Nanobody mutations against a Desulfuluna acyl-CoA N-acyltransferase

Target, an acyl-CoA N-acyltransferase from Desulfoluna (possibly one domain of it): MAEMTIREARVQDADTLADMIRLSHRDVAERFDLTKENCPKHPSFCLDSWVQADFQRGVRYFFLDTDGSPSGCMALERASDQEMYVERLSVLPHRRRCGAGIRLVAHALGEAANLGVDTLGIGIISEFSELKAWYRSLGFETESVKHFDHLPFEVCFMKRWVPVTV

Starting binder, a 118-residue nanobody (VHH): QVQLVESGGGLVQPGGSLRLSCAASGFLLRNNDMNWYRQVPGQGLEWVTSISVQGDTKYADSVKGRFTVSRDNPKSTVSLQMNSLKPEDTGVYYCMAKAVRLYAPAHWGQGTQVTVSS

The predicted pose of the binder on its target:
Amino acid sequence: MAEMTIREARVQDADTLADMIRLSHRDVAERFDLTKENCPKHPSFCLDSWVQADFQRGVRYFFLDTDGSPSGCMALERASDQEMYVERLSVLPHRRRCGAGIRLVAHALGEAANLGVDTLGIGIISEFSELKAWYRSLGFETESVKHFDHLPFEVCFMKRWVPVTV
Amino acid sequence: QVQLVESGGGLVQPGGSLRLSCAASGFLLRNNDMNWYRQVPGQGLEWVTSISVQGDTKYADSVKGRFTVSRDNPKSTVSLQMNSLKPEDTGVYYCMAKAVRLYAPAHWGQGTQVTVSS
Repeated sequence: MAEMTIREARVQDADTLADMIRLSHRDVAERFDLTKENCPKHPSFCLDSWVQADFQRGVRYFFLDTDGSPSGCMALERASDQEMYVERLSVLPHRRRCGAGIRLVAHALGEAANLGVDTLGIGIISEFSELKAWYRSLGFETESVKHFDHLPFEVCFMKRWVPVTV
Repeated sequence: QVQLVESGGGLVQPGGSLRLSCAASGFLLRNNDMNWYRQVPGQGLEWVTSISVQGDTKYADSVKGRFTVSRDNPKSTVSLQMNSLKPEDTGVYYCMAKAVRLYAPAHWGQGTQVTVSS
């Protein structure tokens, strides 16, 4: 059985994080015809410098390690006193379907609970029905669907309430 | 809720100065690139200046050397110091926040009027 553990990443891990994010989102970019021209900030184009800038503004990154090596990651960004977002949720293609994404989301909920925020949110490509259903199975509900002039797709925002810590 | 409230506008003579302030609430300023735009009478919305989450500044050519943007993340404020004001600077000035995360809407303030007139 594969052993999965989560650890907080440090800024010196930025190159490893960026590589993992690019590799994990490449198929999404291909499926939805995303390019540096039409969606230059899509995770499939992630640079080390993006991750470094995120650390500088207080974004926290986490690795999921499988059998001692990194197989997934995510970023947690506090958007307000009440809201936290999961960004750049990534699982390497060969490590998918082993519960890695579930473990990452569970960790995000725990961090949100420790901070006392009300909601954990995500934004996804609205036409990505499989990913939407997956988040729904984890207790997320659609909050809104929005068009942005700078994106070639509609964004589905989903949120989940964070359990109150007693 | 997210709010941006501009203040500090008014009537000033050519060559004068004003300091605009933008107070943010309902979100963490440190996660947002901050921008000033203006609506000039008879023209569309014009970008004036930006200050990134890292503090890097950019200015429109028409205001370089006269305007200075700054941010104070602990106080949740952005300021625009406007010196050597010209009649062409007359307009409604808007503060705009854009979160650096990919999927985030822009948030706009209500605007504050700046009038540069003899």

The site spanned several strands of the target, the adjoining loops and a helix bearing Arg57. The nanobody's CDR1 lay along target residues Glu77 to Ser80, and all three CDRs reached Arg57. CDR3 also met Tyr85 and Glu87, the loop residue Lys41, and a hydrophobic patch around Phe153, Val155 and Phe157. Residues were numbered sequentially along each chain, not by an antibody scheme.

All structures and binding effects here were computed rather than measured, and may be mistaken. Each variant was built on the best design so far, called the reference, and compared with it. Mutated residues always belong to the binder.

Variant 1. Leu102Tyr changed a CDR3 leucine that rested against target Lys41. The variant came out behind in the prediction. It had no reliable pose, so its contacts could not be read. A long, rigid phenol may have fitted poorly beside this target loop. The starting design remained the reference.

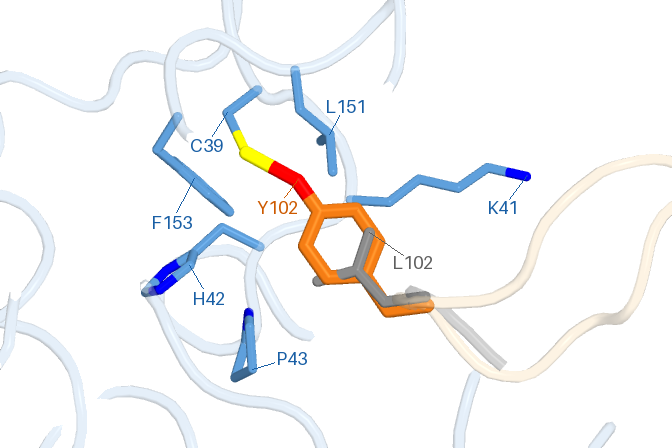
Leu102Tyr near target Lys41, His42 and Pro43, with the old side chain in gray, the new one in orange and target residues in blue. Throughout, dashed lines are the polar contacts of just the one model drawn; some don't hold up in repeat predictions, and the text doesn't count them.

Variant 2. Arg101Phe replaced the CDR3 arginine lying against target Tyr85 and Glu87. The prediction put it behind the reference, and it was dropped. No trustworthy pose emerged, but removing a positive charge beside a glutamate was a plausible cost.

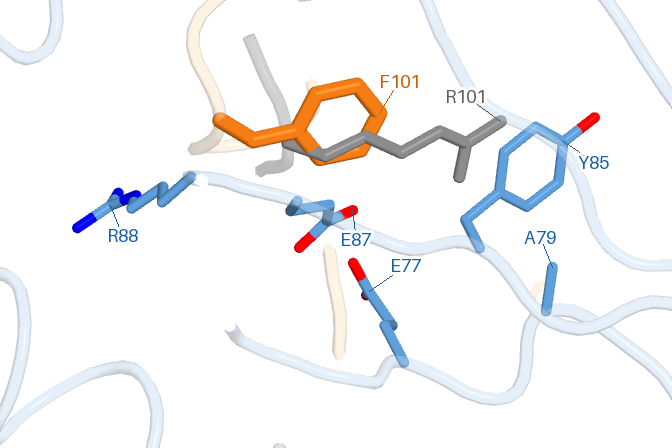
Arg101Phe with target Glu77, Tyr85 and Glu87.

Variant 3. Tyr103Gln altered the CDR3 residue that covered target Gly123, Leu151, Phe153, Val155 and Phe157. This variant fell behind in the prediction and was set aside. Its placement on the target was uncertain. A flexible, polar amide probably covered such a greasy surface less well than a flat ring.

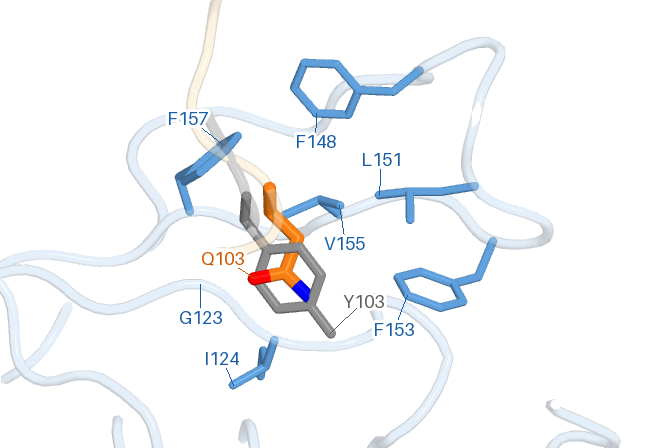
Tyr103Gln among target Gly123, Leu151, Phe153, Val155 and Phe157.

Variant 4. Leu28Phe in CDR1 was combined with Val53Ala in CDR2. Leu28 lay along target Arg78, Ala79 and Ser80, with a backbone-to-backbone hydrogen bond to Ala79, while Val53 touched target Arg57. The pair came out far ahead in the prediction and became the reference. Phe28 kept the leucine's contacts and extended to target Asp81, whereas the binder's Ala53 made no consistent contact. The ring may have covered the loop better, or the smaller alanine may have left Arg57 more room. Neither mutation was tested alone, so the credit could not be divided.

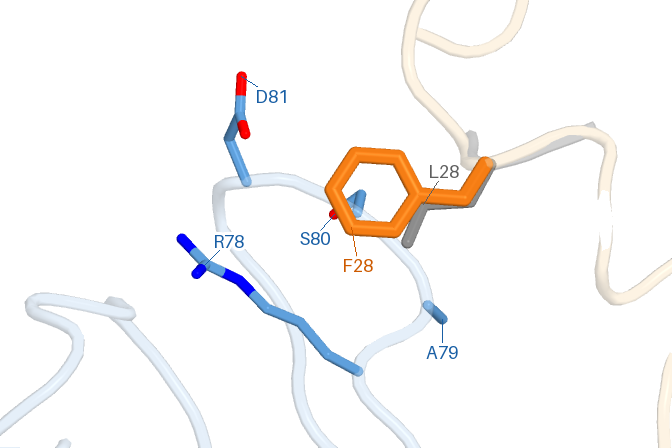
Leu28Phe beside target Arg78, Ala79, Ser80 and Asp81.

Variant 5. Asn31Gln lengthened a CDR1 amide by one carbon. Asn31 touched target Glu77 and hydrogen-bonded to Arg57 and to the backbone of Arg78. In the prediction the variant moved ahead, and it was carried forward as the reference. Gln31 retained those interactions and added a hydrogen bond to the backbone of Arg57. The extra reach probably helped it bridge the target's helix and neighbouring strand.

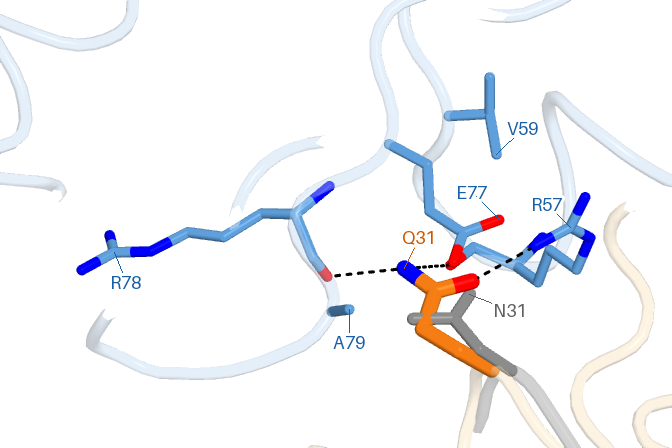
Asn31Gln with target Arg57, Glu77 and Arg78.

Variant 6. Gln31Leu put a hydrocarbon of similar size in place of the glutamine that touched target Glu77 and hydrogen-bonded to Arg57 and Arg78. It came out far behind in the prediction, and Gln31 stayed. Leu31 sat against target Arg57, Glu77 and Ala79, and the binder's Ala53 now touched Arg57, but the glutamine's hydrogen bonds were gone. Filling the space apparently could not make up for leaving polar groups without a partner.

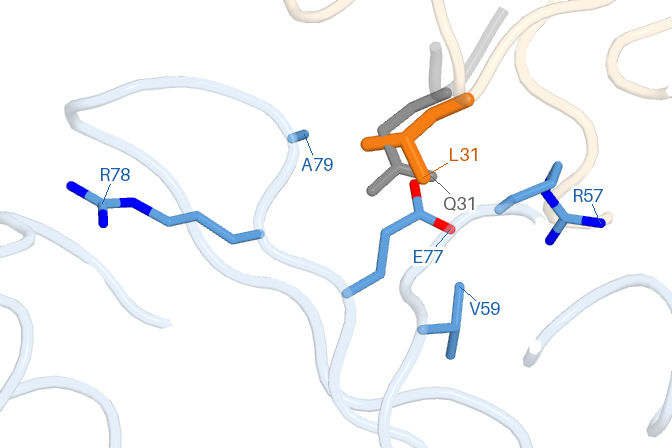
Gln31Leu with target Arg57, Glu77, Arg78 and Ala79.

Variant 7. Arg101Leu and Tyr103Trp were made together in CDR3. In the reference, Arg101 formed a salt bridge with target Glu77 besides touching Tyr85 and Glu87, and Tyr103 covered the hydrophobic patch, now including Ile124. The prediction placed this variant far behind, and neither mutation was kept. There was no dependable pose to inspect. The loss of charge, the bulk of the indole, or both could have been responsible.

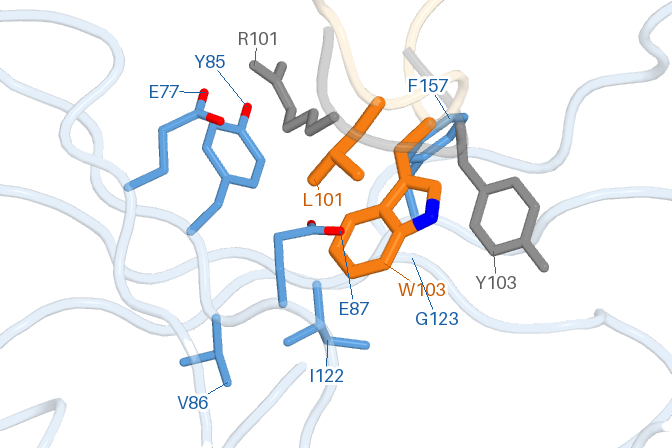
Arg101Leu and Tyr103Trp, laid onto the earlier design's pose, with target Glu77, Tyr85, Glu87, Gly123 and Phe157.

Variant 8. Arg101Asn substituted a short, neutral amide for the arginine that paired with target Glu77 and lay against Tyr85 and Glu87. The predicted result was far behind the reference, which stood. Asn101 touched Glu87 and hydrogen-bonded to it, but lost both the salt bridge and the contact with Tyr85. Taken with the phenylalanine and leucine variants, this suggested that the position needed arginine's charge and reach, and that polarity alone was not enough.

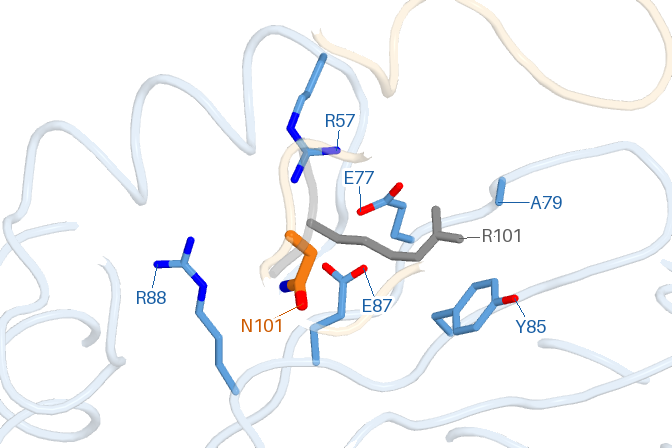
Arg101Asn with target Glu77, Tyr85 and Glu87.

Variant 9. Arg30Ser in CDR1 accompanied Tyr103Arg in CDR3. Arg30 donated a hydrogen bond to the backbone of target Arg57, and Tyr103 occupied the hydrophobic patch. Together they landed far behind in the prediction and were discarded. The complex could not be modelled with confidence. Serine was probably too short to reach Arg57, and a charged group would be costly to bury in the patch, but the effects could not be separated.

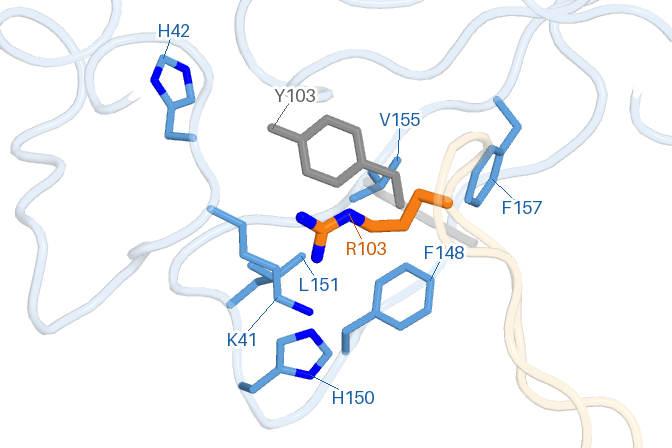
Tyr103Arg, laid onto the earlier design's pose, with target Phe148, His150, Leu151, Val155 and Phe157.

Variant 10. Phe28Ile exchanged the ring lying along target Arg78 to Asp81 for a branched aliphatic side chain. The variant came out behind in the prediction, so Phe28 was retained. Ile28 kept the backbone hydrogen bond to Ala79 and the contacts with Arg78 to Ser80, and the binder's Arg30 now leaned on target Arg57. Like the original leucine, however, isoleucine fell short of Asp81, which may explain the loss.

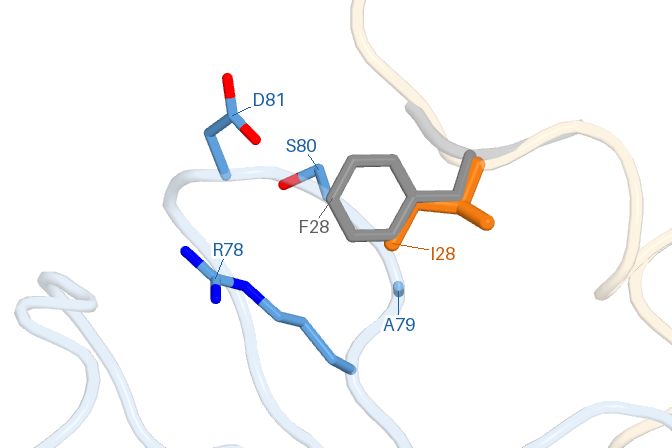
Phe28Ile beside target Arg78, Ala79, Ser80 and Asp81.

Variant 11. Phe27Ile in CDR1 was paired with Tyr103Leu. Phe27 only grazed target Ala79 and Ser80, while Tyr103 spread from Gly123 and Ile124 to Leu151, Phe153, Val155 and Phe157. The prediction left the pair behind, and the reference was unchanged. Ile27 brushed the same residues as before, but Leu103 no longer reached Leu151 or Phe157. The reduced coverage was the likelier cause, although an effect of Ile27 on the shape of CDR1 could not be excluded.

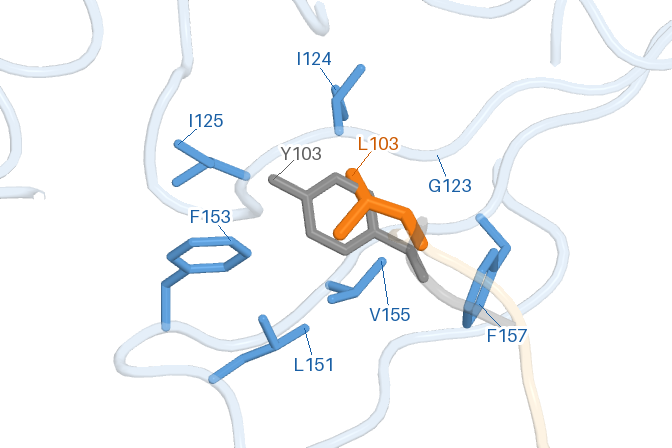
Tyr103Leu among target Gly123, Ile124, Leu151, Phe153, Val155 and Phe157.

Variant 12. Phe28His placed a smaller, polar ring where phenylalanine contacted target Arg78 to Asp81. It came out about level in the prediction, and the reference kept Phe28. His28 preserved the contacts with Arg78 to Ser80 and the backbone bond to Ala79, and it hydrogen-bonded to both the side chain and backbone of Asp81. These bonds may have offset the smaller nonpolar surface. Either ring engaged Asp81, which seemed to matter more than how it did so.

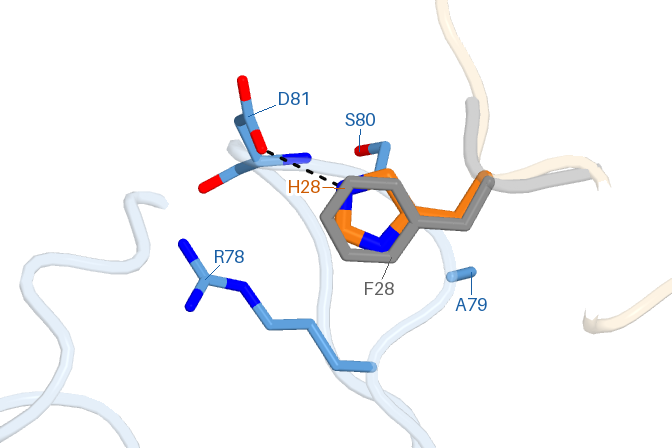
Phe28His beside target Arg78, Ala79, Ser80 and Asp81.

Variant 13. Phe28Leu and Tyr103Leu replaced the aromatic residues on the target's Arg78 to Asp81 stretch and on its hydrophobic patch. The variant trailed far behind in the prediction and was not pursued. Leu28 lost Asp81, and Leu103 held only Gly123, Phe153 and Val155, giving up Ile124, Leu151 and Phe157. The setback was larger than in variant 11, consistent with costs at both positions, though neither leucine was tested alone.

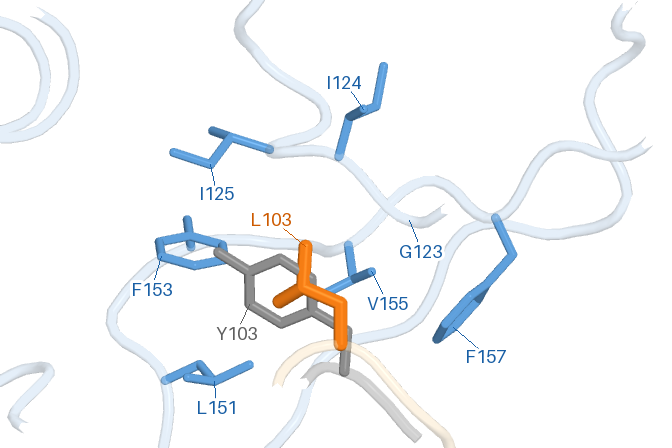
Tyr103Leu with target Gly123, Ile124, Leu151, Phe153, Val155 and Phe157.

Variant 14. Pro105Val changed a CDR3 proline that made only glancing contact with target Lys146, Phe148 and Phe157. This one came out ahead in the prediction and became the reference. Val105 settled firmly against the same residues. Its branched side chain probably extended the hydrophobic contact next to Tyr103, and removing proline's backbone constraint may also have helped the loop adjust.

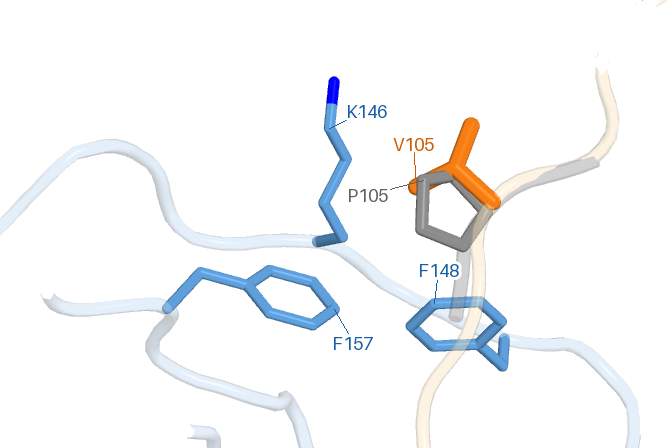
Pro105Val with target Lys146, Phe148 and Phe157.

Variant 15. Phe28Leu and Gln31Asn restored the starting residues in CDR1. Phe28 had lain along target Arg78 to Asp81, and Gln31 had touched Glu77 while hydrogen-bonding to Arg57 and Arg78. The prediction put the variant far behind, and the reference stood. Leu28 lost Ser80 and Asp81, and Asn31 lost the bond to the Arg57 backbone. The binder's unmutated Arg101 also lost its close contact with target Glu77 and a hydrogen bond to Tyr85, suggesting that the fit of CDR1 influenced how CDR3 was seated.

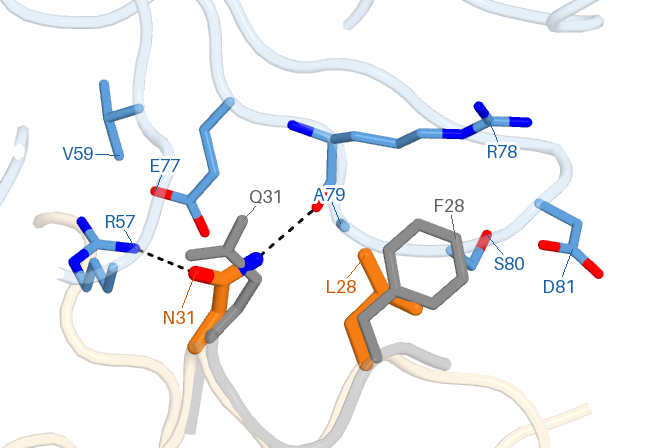
Phe28Leu and Gln31Asn with target Arg57 and Glu77 to Asp81.

The best design overall was variant 14, carrying Leu28Phe, Asn31Gln, Val53Ala and Pro105Val. It came out far ahead of the starting nanobody in the prediction, with a confidently modelled interface.

Final binder: QVQLVESGGGLVQPGGSLRLSCAASGFFLRQNDMNWYRQVPGQGLEWVTSISAQGDTKYADSVKGRFTVSRDNPKSTVSLQMNSLKPEDTGVYYCMAKAVRLYAVAHWGQGTQVTVSS

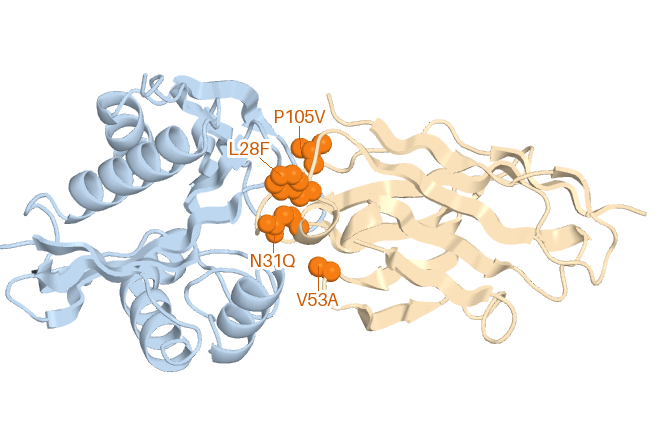
The whole final complex, with the target in pale blue, the binder in pale orange and the side chains that differ from the start as orange spheres.

Against this target, the predictions favored a binder that matched both the polar and the hydrophobic parts of the site. In CDR1, they favored a ring at position 28, phenylalanine or about equally histidine, reaching target Asp81 while the backbone bonded to Ala79. Position 31 did best with glutamine, long enough to hydrogen-bond to the backbones of both Arg57 and Arg78. Arg30 also bonded to Arg57, and alanine was accepted at binder position 53, but neither was tested in isolation.

In CDR3, the predictions favored arginine at 101 against target Glu77, Tyr85 and Glu87, and leucine over tyrosine at 102 beside Lys41 and Pro43. They favored tyrosine at 103 across the patch of Leu151, Phe153, Val155 and Phe157, and valine over proline at 105 against Lys146, Phe148 and Phe157. The changes they argued against were aliphatic residues at 28, leucine at 31, neutral residues at 101 and glutamine at 103. Leucine, arginine and tryptophan at 103 also fared badly, though only ever alongside another mutation.